# Side-chain swaps in a minibinder for a PoNi C-terminal domain-containing protein

The surface this binder covers is a stretch of helices and loops where acidic side chains lie among aromatic rings and a few arginines. It belongs to a PoNi C-terminal domain-containing protein from Burkholderiales.

Target sequence: MPATRKRALRAIDPDEAARHHELLRGLFAAEVEFRRRLAHDDLGDADWDPAWGEDDDYFENVYWCAWLLFLVGNPADVPAMWRAKYDVEFDLQCGFDIENMLGAGPGRTVAWLRDQGFQEMADGLAHWCEDDSTERLARWSDERRRYFLGS

The binder has 63 residues and three helices.

Starting sequence: MSDEEKVYLIIALYKIVDKAYKESVDFSPEIRRALRRAKRILREEMRRLLRRNPELYRIVFSR

Co-folded model of the target and the binder:
Amino acid sequence: MPATRKRALRAIDPDEAARHHELLRGLFAAEVEFRRRLAHDDLGDADWDPAWGEDDDYFENVYWCAWLLFLVGNPADVPAMWRAKYDVEFDLQCGFDIENMLGAGPGRTVAWLRDQGFQEMADGLAHWCEDDSTERLARWSDERRRYFLGS
Amino acid sequence: MSDEEKVYLIIALYKIVDKAYKESVDFSPEIRRALRRAKRILREEMRRLLRRNPELYRIVFSR
Repeated sequence: MPATRKRALRAIDPDEAARHHELLRGLFAAEVEFRRRLAHDDLGDADWDPAWGEDDDYFENVYWCAWLLFLVGNPADVPAMWRAKYDVEFDLQCGFDIENMLGAGPGRTVAWLRDQGFQEMADGLAHWCEDDSTERLARWSDERRRYFLGS
Repeated sequence: MSDEEKVYLIIALYKIVDKAYKESVDFSPEIRRALRRAKRILREEMRRLLRRNPELYRIVFSR
């Protein structure tokens, strides 16, 4: 249930995200599947409520998971994030921030992807990082923190 | 307007609305609800276009 997953996300201290890494990977996969099913009208009655979109925004759960995984900073999470952004549906492609993939920093992330044979992903992220991205990542992460925690 | 042109337009509009929504934490609940509804309408229209013209998925998933 997306409401249960949102409660789990709310309970995780972002400064301790690494302690919950395996849970966050599971939640992220569940949220990506939720968005895939919603995009293709494959949701069962228990997973969909027509009133969603007035006061509840479970669409944002996947981005919350991704930001917490950014804080963990493990490049092994990048292939799942890349597929979520580019292989699911158009609003994930538009709304899923590339910055989520760079928690370990651009250099380490690109190097890890190349070492593991993810050449297309590595090339795409290297192209995104052609300008100085360090300050942009810090501002982006501060904005996400305010967005998820300061409301 | 062709279906291809509509797909490009919907992507551009969605990015604008999604950015506004991400920055809307200090806006009224009414404005935030309107932005969420706009995102939903754009998703539904994109879905209709892609169902009619599956070849256009190439545009949506280009990198």

Every structure here is predicted, and every binding outcome is inferred from those structures, with nothing measured. Each trial makes one swap in the incumbent, the best binder so far, and is judged against it.

## Trial 1

How does lysine in place of Arg33 change binding to the target?

Result: It leaves predicted binding about as it is, and the incumbent stays. Arg33 rests against the target's Glu54 and forms a salt bridge with its Asp55, whereas lysine finds no lasting partner. Those contacts appear dispensable.

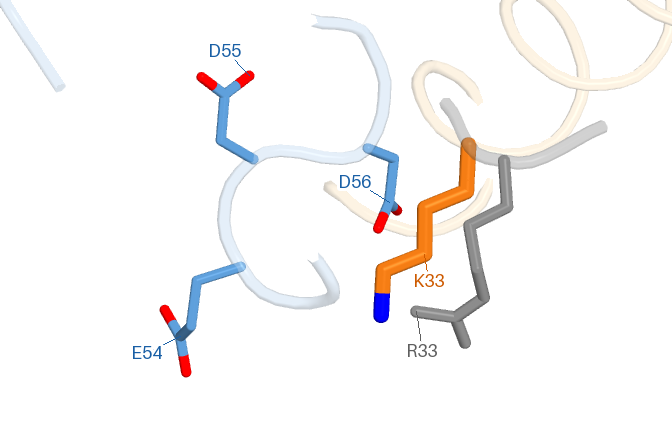
Lysine (orange) in place of Arg33 (gray), with the target's Glu54, Asp55 and Asp56 in blue. Here and below, any dashes link polar atoms that lie close in one sampled model; some don't hold up in repeat predictions, and the text doesn't count them.

## Trial 2

How would binding shift if the binder took on glycine in place of Met46?

Result: It is predicted to strengthen, and the swap is kept. Methionine presses against the target's Phe90, which glycine only grazes. The binder's Ile11 now reaches the target's Phe90 and Cys94, although binder Tyr14 loses touch with Phe90. Glycine usually destabilizes a helix, but here the room it leaves may let the ring settle better.

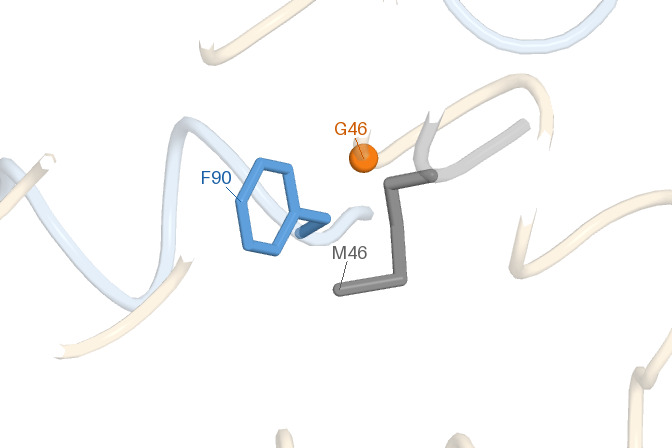
Glycine in place of Met46, with the target's Phe90.

## Trial 3

Does leucine in place of Lys15 strengthen or weaken the complex?

Result: It greatly weakens the modelled complex, so Lys15 stays. Lysine lies against the target's Cys94, while the leucine variant cannot be placed reliably. Losing a positive charge near an acidic surface may matter, though the contact alone does not explain the drop.

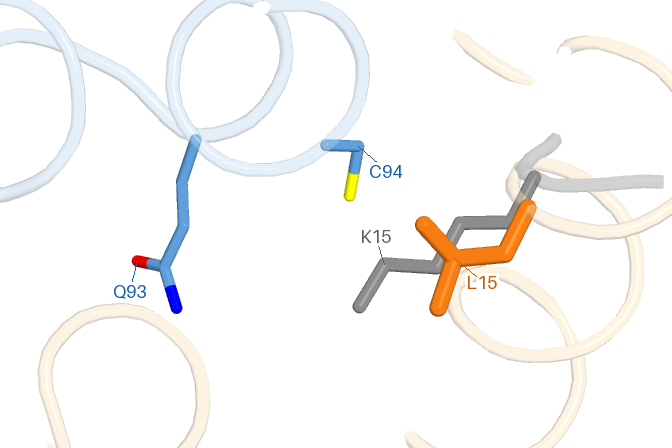
Leucine in place of Lys15, with the target's Gln93 and Cys94.

## Trial 4

Is the variant with aspartate in place of Arg63 going to bind worse?

Result: Yes, far worse by prediction, and it is set aside. The binder's terminal arginine touches the target's Trp82 and Tyr86 and pairs with its Glu120. With aspartate, no dependable binding arrangement emerges, plausibly because a short acid loses that reach and repels the glutamate.

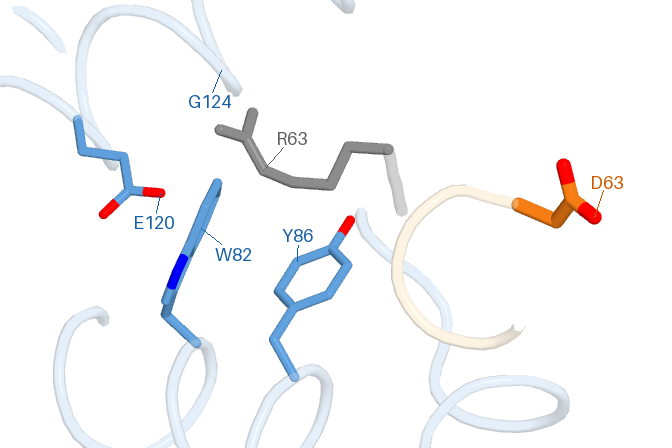
Aspartate in place of Arg63, laid onto the earlier design's pose, with the target's Trp82, Tyr86 and Glu120.

## Trial 5

With proline in place of Val25, is this a worse binder than the incumbent?

Result: Yes, it is expected to bind far worse, so valine remains. Val25 sits in a binder loop and leans on the target's Tyr147. The proline variant's position on the target is uncertain. Proline restricts the backbone and removes an amide hydrogen, which may distort the loop.

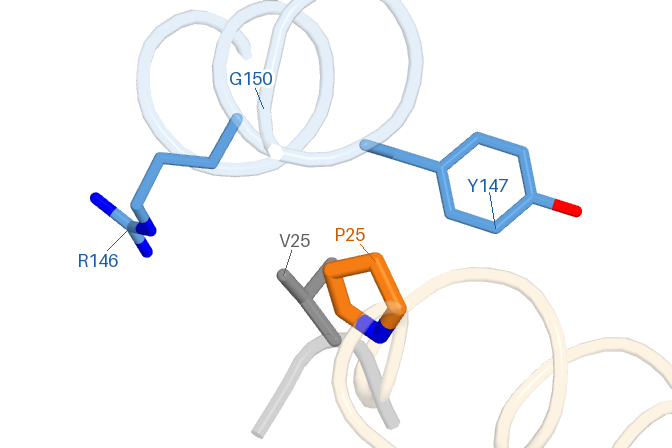
Proline in place of Val25, with the target's Arg146 and Tyr147.

## Trial 6

What verdict would you give tyrosine in place of Lys22?

Result: Unfavourable; computed binding falls steeply, and the swap is dropped. From the first helix, Lys22 hydrogen-bonds to the backbone of the target's Gly95, forms a salt bridge with its Asp97 and touches its Arg144. The variant has no convincing fit, probably because a bulky neutral ring cannot stand in for the charged amine.

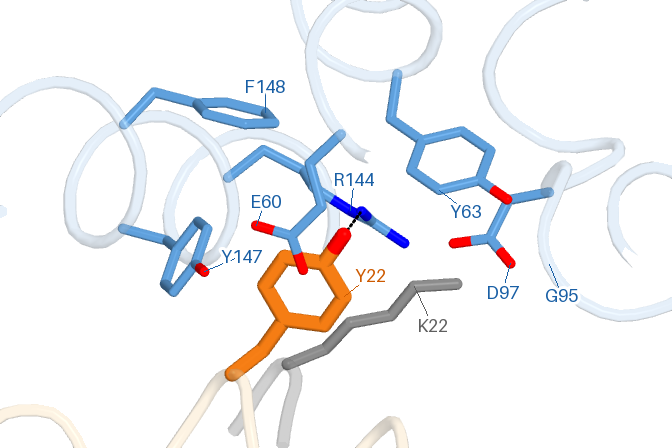
Tyrosine in place of Lys22, with target residues including Gly95, Asp97 and Arg144.

## Trial 7

What does valine in place of Leu42 do to binding?

Result: It boosts predicted binding and is carried forward. Either side chain in this second-helix position only brushes the target's Phe90. Elsewhere, binder Tyr14 regains that ring and binder Tyr57 meets the target's Glu89 and Phe90, while binder Arg47 leaves the target's Ala39. The benefit seems indirect, perhaps from the helices settling around a smaller residue.

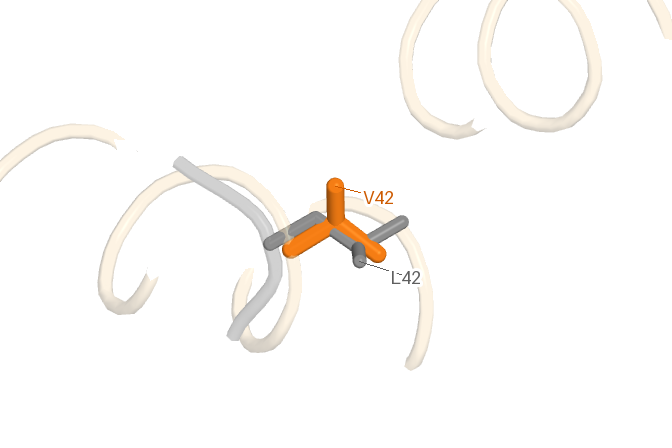
Valine in place of Leu42, with no target residue close enough to be drawn.

## Trial 8

How would binding respond to valine in place of Arg40?

Result: It is not expected to shift much, and Arg40 stays. Arginine lies against the target's Trp48, whereas valine makes no persistent contact. That interaction apparently contributes little.

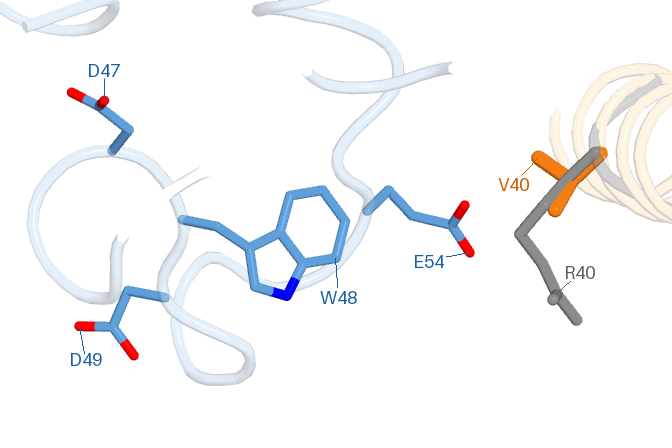
Valine in place of Arg40, with the target's Asp47, Trp48, Asp49 and Glu54.

## Trial 9

Does aspartate in place of Tyr14 strengthen or weaken the complex?

Result: It weakens the predicted complex severely, so the incumbent stands. Tyr14, on the first helix, nestles against the target's Phe90, Asp91 and Cys94. The aspartate variant has no trustworthy placement. A likely cause is the negative charge it would bring beside the target's Asp91.

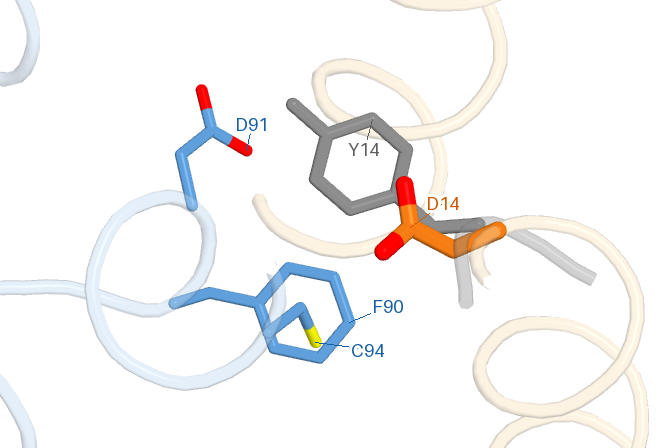
Aspartate in place of Tyr14, with the target's Phe90, Asp91 and Cys94.

## Trial 10

Will the variant with lysine in place of Phe61 bind worse?

Result: Yes, modelled binding is far worse, and the swap is discarded. Phe61, on the third helix, spreads across the target's Tyr86, Asp87, Val88, Glu89 and Gln93. With lysine, how the binder sits becomes unclear. Despite the nearby acids, positive charge seems a poor substitute for a broad ring.

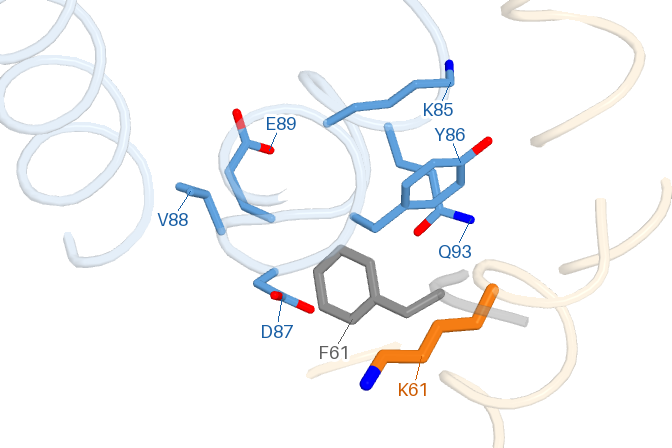
Lysine in place of Phe61, with the target's Lys85 through Glu89 and Gln93.

## Trial 11

With methionine in place of Phe61, is the binder worse than the incumbent?

Result: Yes, it is predicted to bind far worse, so Phe61 remains. Methionine touches the target's Glu89 and Phe90 but gives up the rest of the ring's patch. Binder Tyr14 also loses the target's Phe90, while binder Arg36 gains the target's Asp57 and the backbone of its Asp55. Hydrophobicity alone looks insufficient at position 61; the flat aromatic shape probably matters.

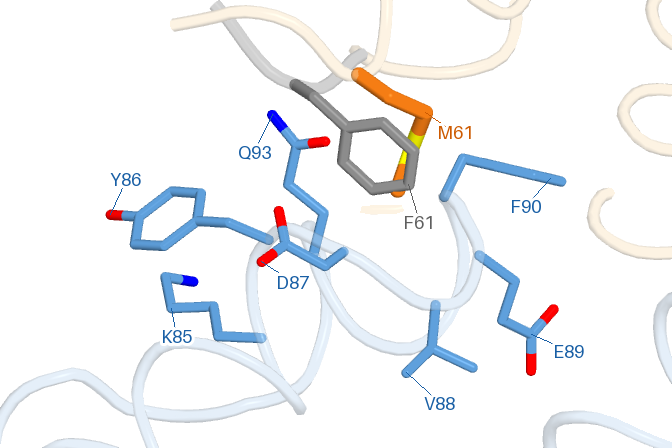
Methionine in place of Phe61, with the target's Lys85 through Phe90 and Gln93.

## Trial 12

What is your verdict on tyrosine in place of Arg47?

Result: Favourable; computed binding goes up, making this the incumbent. Arginine hydrogen-bonds to the backbone of the target's Leu38 and pairs with its Asp41. Tyrosine instead fits among the target's Leu38, Ala39, Phe59, Glu89, Phe90 and Asp91, with a hydrogen bond to Glu89. Binder Arg51 trades its own Asp41 salt bridge for the vacated Leu38 backbone. A ring with a polar tip seems well matched to this partly hydrophobic, partly acidic site.

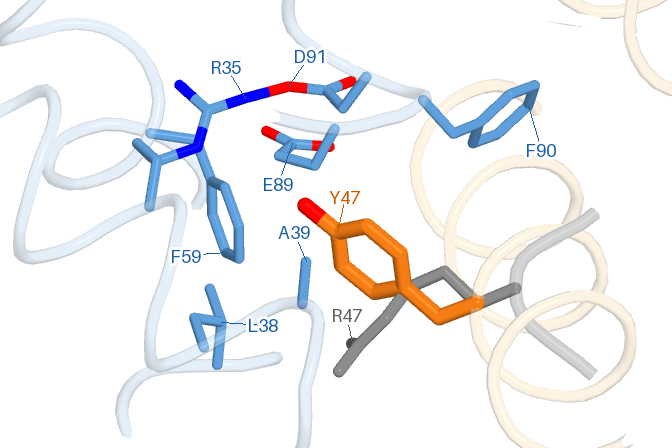
Tyrosine in place of Arg47, with target residues including Leu38, Phe59, Glu89 and Phe90.

## Trial 13

How does methionine in place of Gly46 change binding?

Result: It sharply erodes predicted binding, so glycine stays. Methionine restores fuller contact with the target's Phe90, but binder Ile10 loses that ring, and binder Ile11 and Lys22 part from the target's Cys94 and Arg144, respectively. Together with trial 2, this suggests that bulk here holds the first helix away from the target.

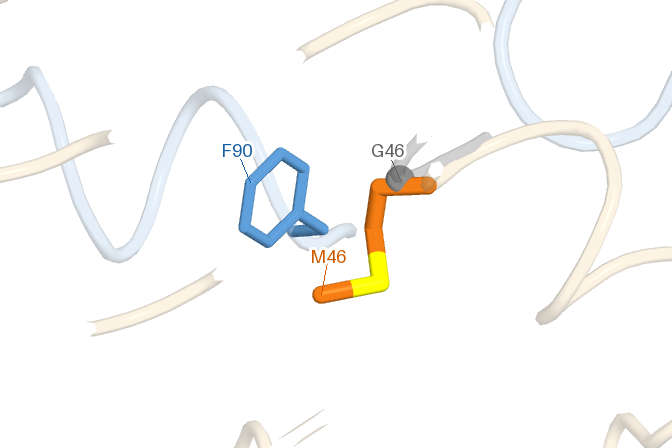
Methionine in place of Gly46, with the target's Phe90.

## Trial 14

How would binding shift with leucine in place of Tyr21?

Result: It is expected to strengthen, and leucine is carried forward. Both side chains reach from the first helix to the target's Tyr147. The aromatic ring appears unnecessary, but the contacts do not explain the gain.

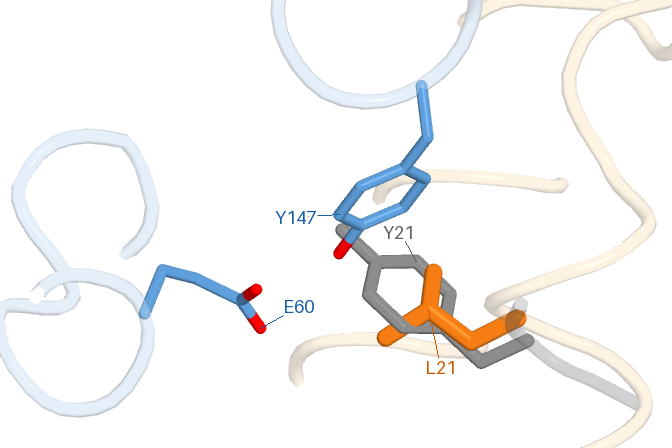
Leucine in place of Tyr21, with the target's Glu60 and Tyr147.

## Trial 15

Does threonine in place of Ile11 strengthen or weaken the complex?

Result: It does neither appreciably in the prediction, and Ile11 stays. Isoleucine touches the target's Phe90 and Cys94, while the smaller, more polar threonine keeps only Cys94. Other binder residues around the ring may cover the loss.

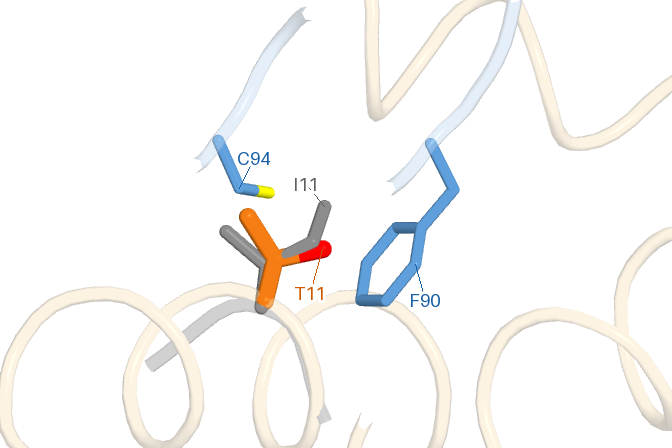
Threonine in place of Ile11, with the target's Phe90 and Cys94.

## Trial 16

Is the variant with asparagine in place of Tyr14 going to bind worse?

Result: No, it is predicted to bind better and becomes the incumbent. Asparagine keeps tyrosine's contacts with the target's Phe90 and Cys94 and its hydrogen bond to Asp91, but no longer reaches Gly95. Binder Arg36 and Lys39 gain salt bridges to the target's Glu60 and Asp91, respectively. Against that, binder Arg43 loses its bridge to Asp91, binder Asp18 nears that like charge, and binder Ile11 leaves Cys94. Asparagine is about the size of aspartate, so the contrast with trial 9 points to charge as the problem there.

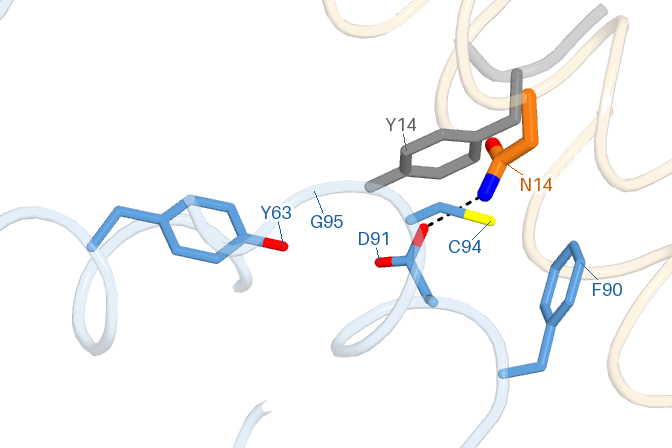
Asparagine in place of Tyr14, with target residues including Phe90, Asp91, Cys94 and Gly95.

## Trial 17

Does phenylalanine in place of Arg36 make a worse binder than the incumbent?

Result: Yes, computed binding is far worse, so arginine remains. Arg36 forms salt bridges with the target's Asp56 and Glu60 and hydrogen-bonds to its Tyr147. Phenylalanine merely skims the target's Asp57. Binder Ile11 regains the target's Cys94, apparently too little to offset the lost polar network.

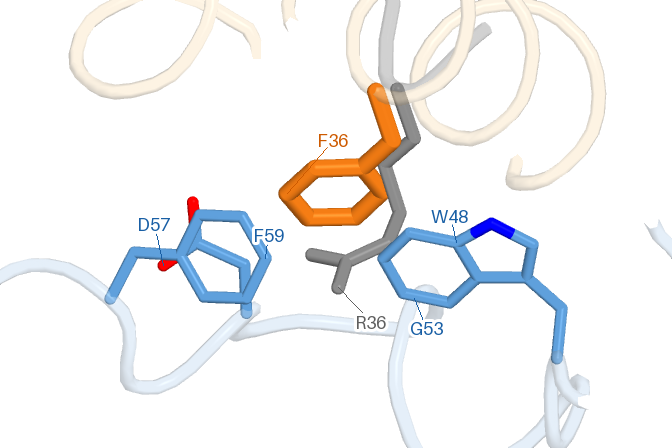
Phenylalanine in place of Arg36, with the old binder laid onto the new pose and the target's Trp48, Gly53, Asp57 and Phe59.

## Trial 18

What verdict would you give lysine in place of Arg43?

Result: Neutral; predicted binding is essentially flat, and Arg43 stays. Both residues pair with the target's Asp57 and lie against its Phe59 and Asp91, so either long, positive side chain seems to serve. Binder Glu44 approaches the like-charged Asp57 and binder Phe61 loses the target's Gln93, at no evident cost.

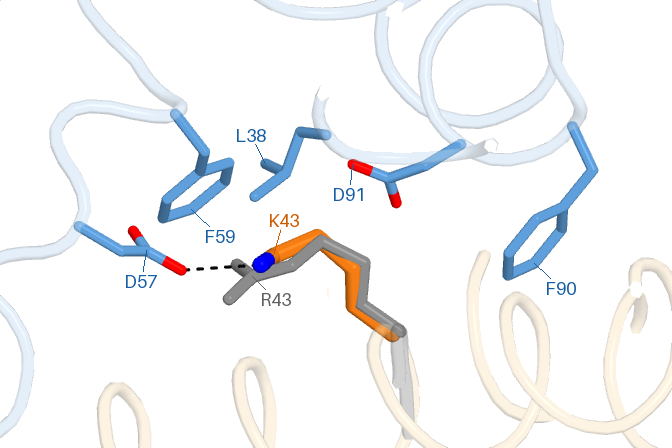
Lysine in place of Arg43, with target residues including Asp57, Phe59 and Asp91.

## What this target wants from a binder

The best design overall is the variant from trial 16, predicted to bind far better than the start. It carries asparagine in place of Tyr14, leucine in place of Tyr21, valine in place of Leu42, glycine in place of Met46 and tyrosine in place of Arg47.

Final sequence: MSDEEKVYLIIALNKIVDKALKESVDFSPEIRRALRRAKRIVREEGYRLLRRNPELYRIVFSR

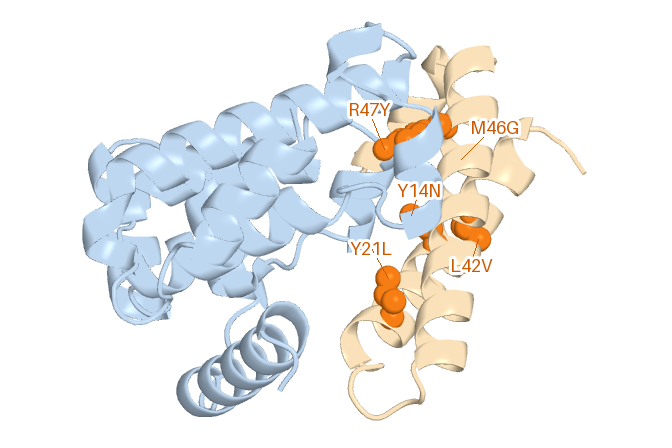
The whole final complex, with the target pale blue, the binder pale orange and the side chains that differ from the start as orange spheres.

The predictions favour a binder that surrounds the target's Phe90 without crowding it. Binder Ile10, Ile11, Asn14, Tyr47, Leu50, Tyr57 and Val60 line that ring, while the smaller residues tried fare better at positions 42 and 46. Tyrosine suits binder position 47, phenylalanine suits 61, leucine suits 21, and a neutral hydrogen-bonding side chain suits 14.

Around this centre, the predictions favour positive residues facing the target's acids: the binder's Lys22, Arg36 and either arginine or lysine at 43. They also support keeping binder Lys15 and Arg63, although Arg63 is not among the final contacts. Binder positions 11, 33 and 40 tolerate the swaps tried.

The changes to avoid in the binder, as modelled, are aspartate at 14 or 63, leucine at 15, aromatic rings replacing the charges at 22 and 36, proline at 25, methionine's bulk at 46 and loss of the ring at 61.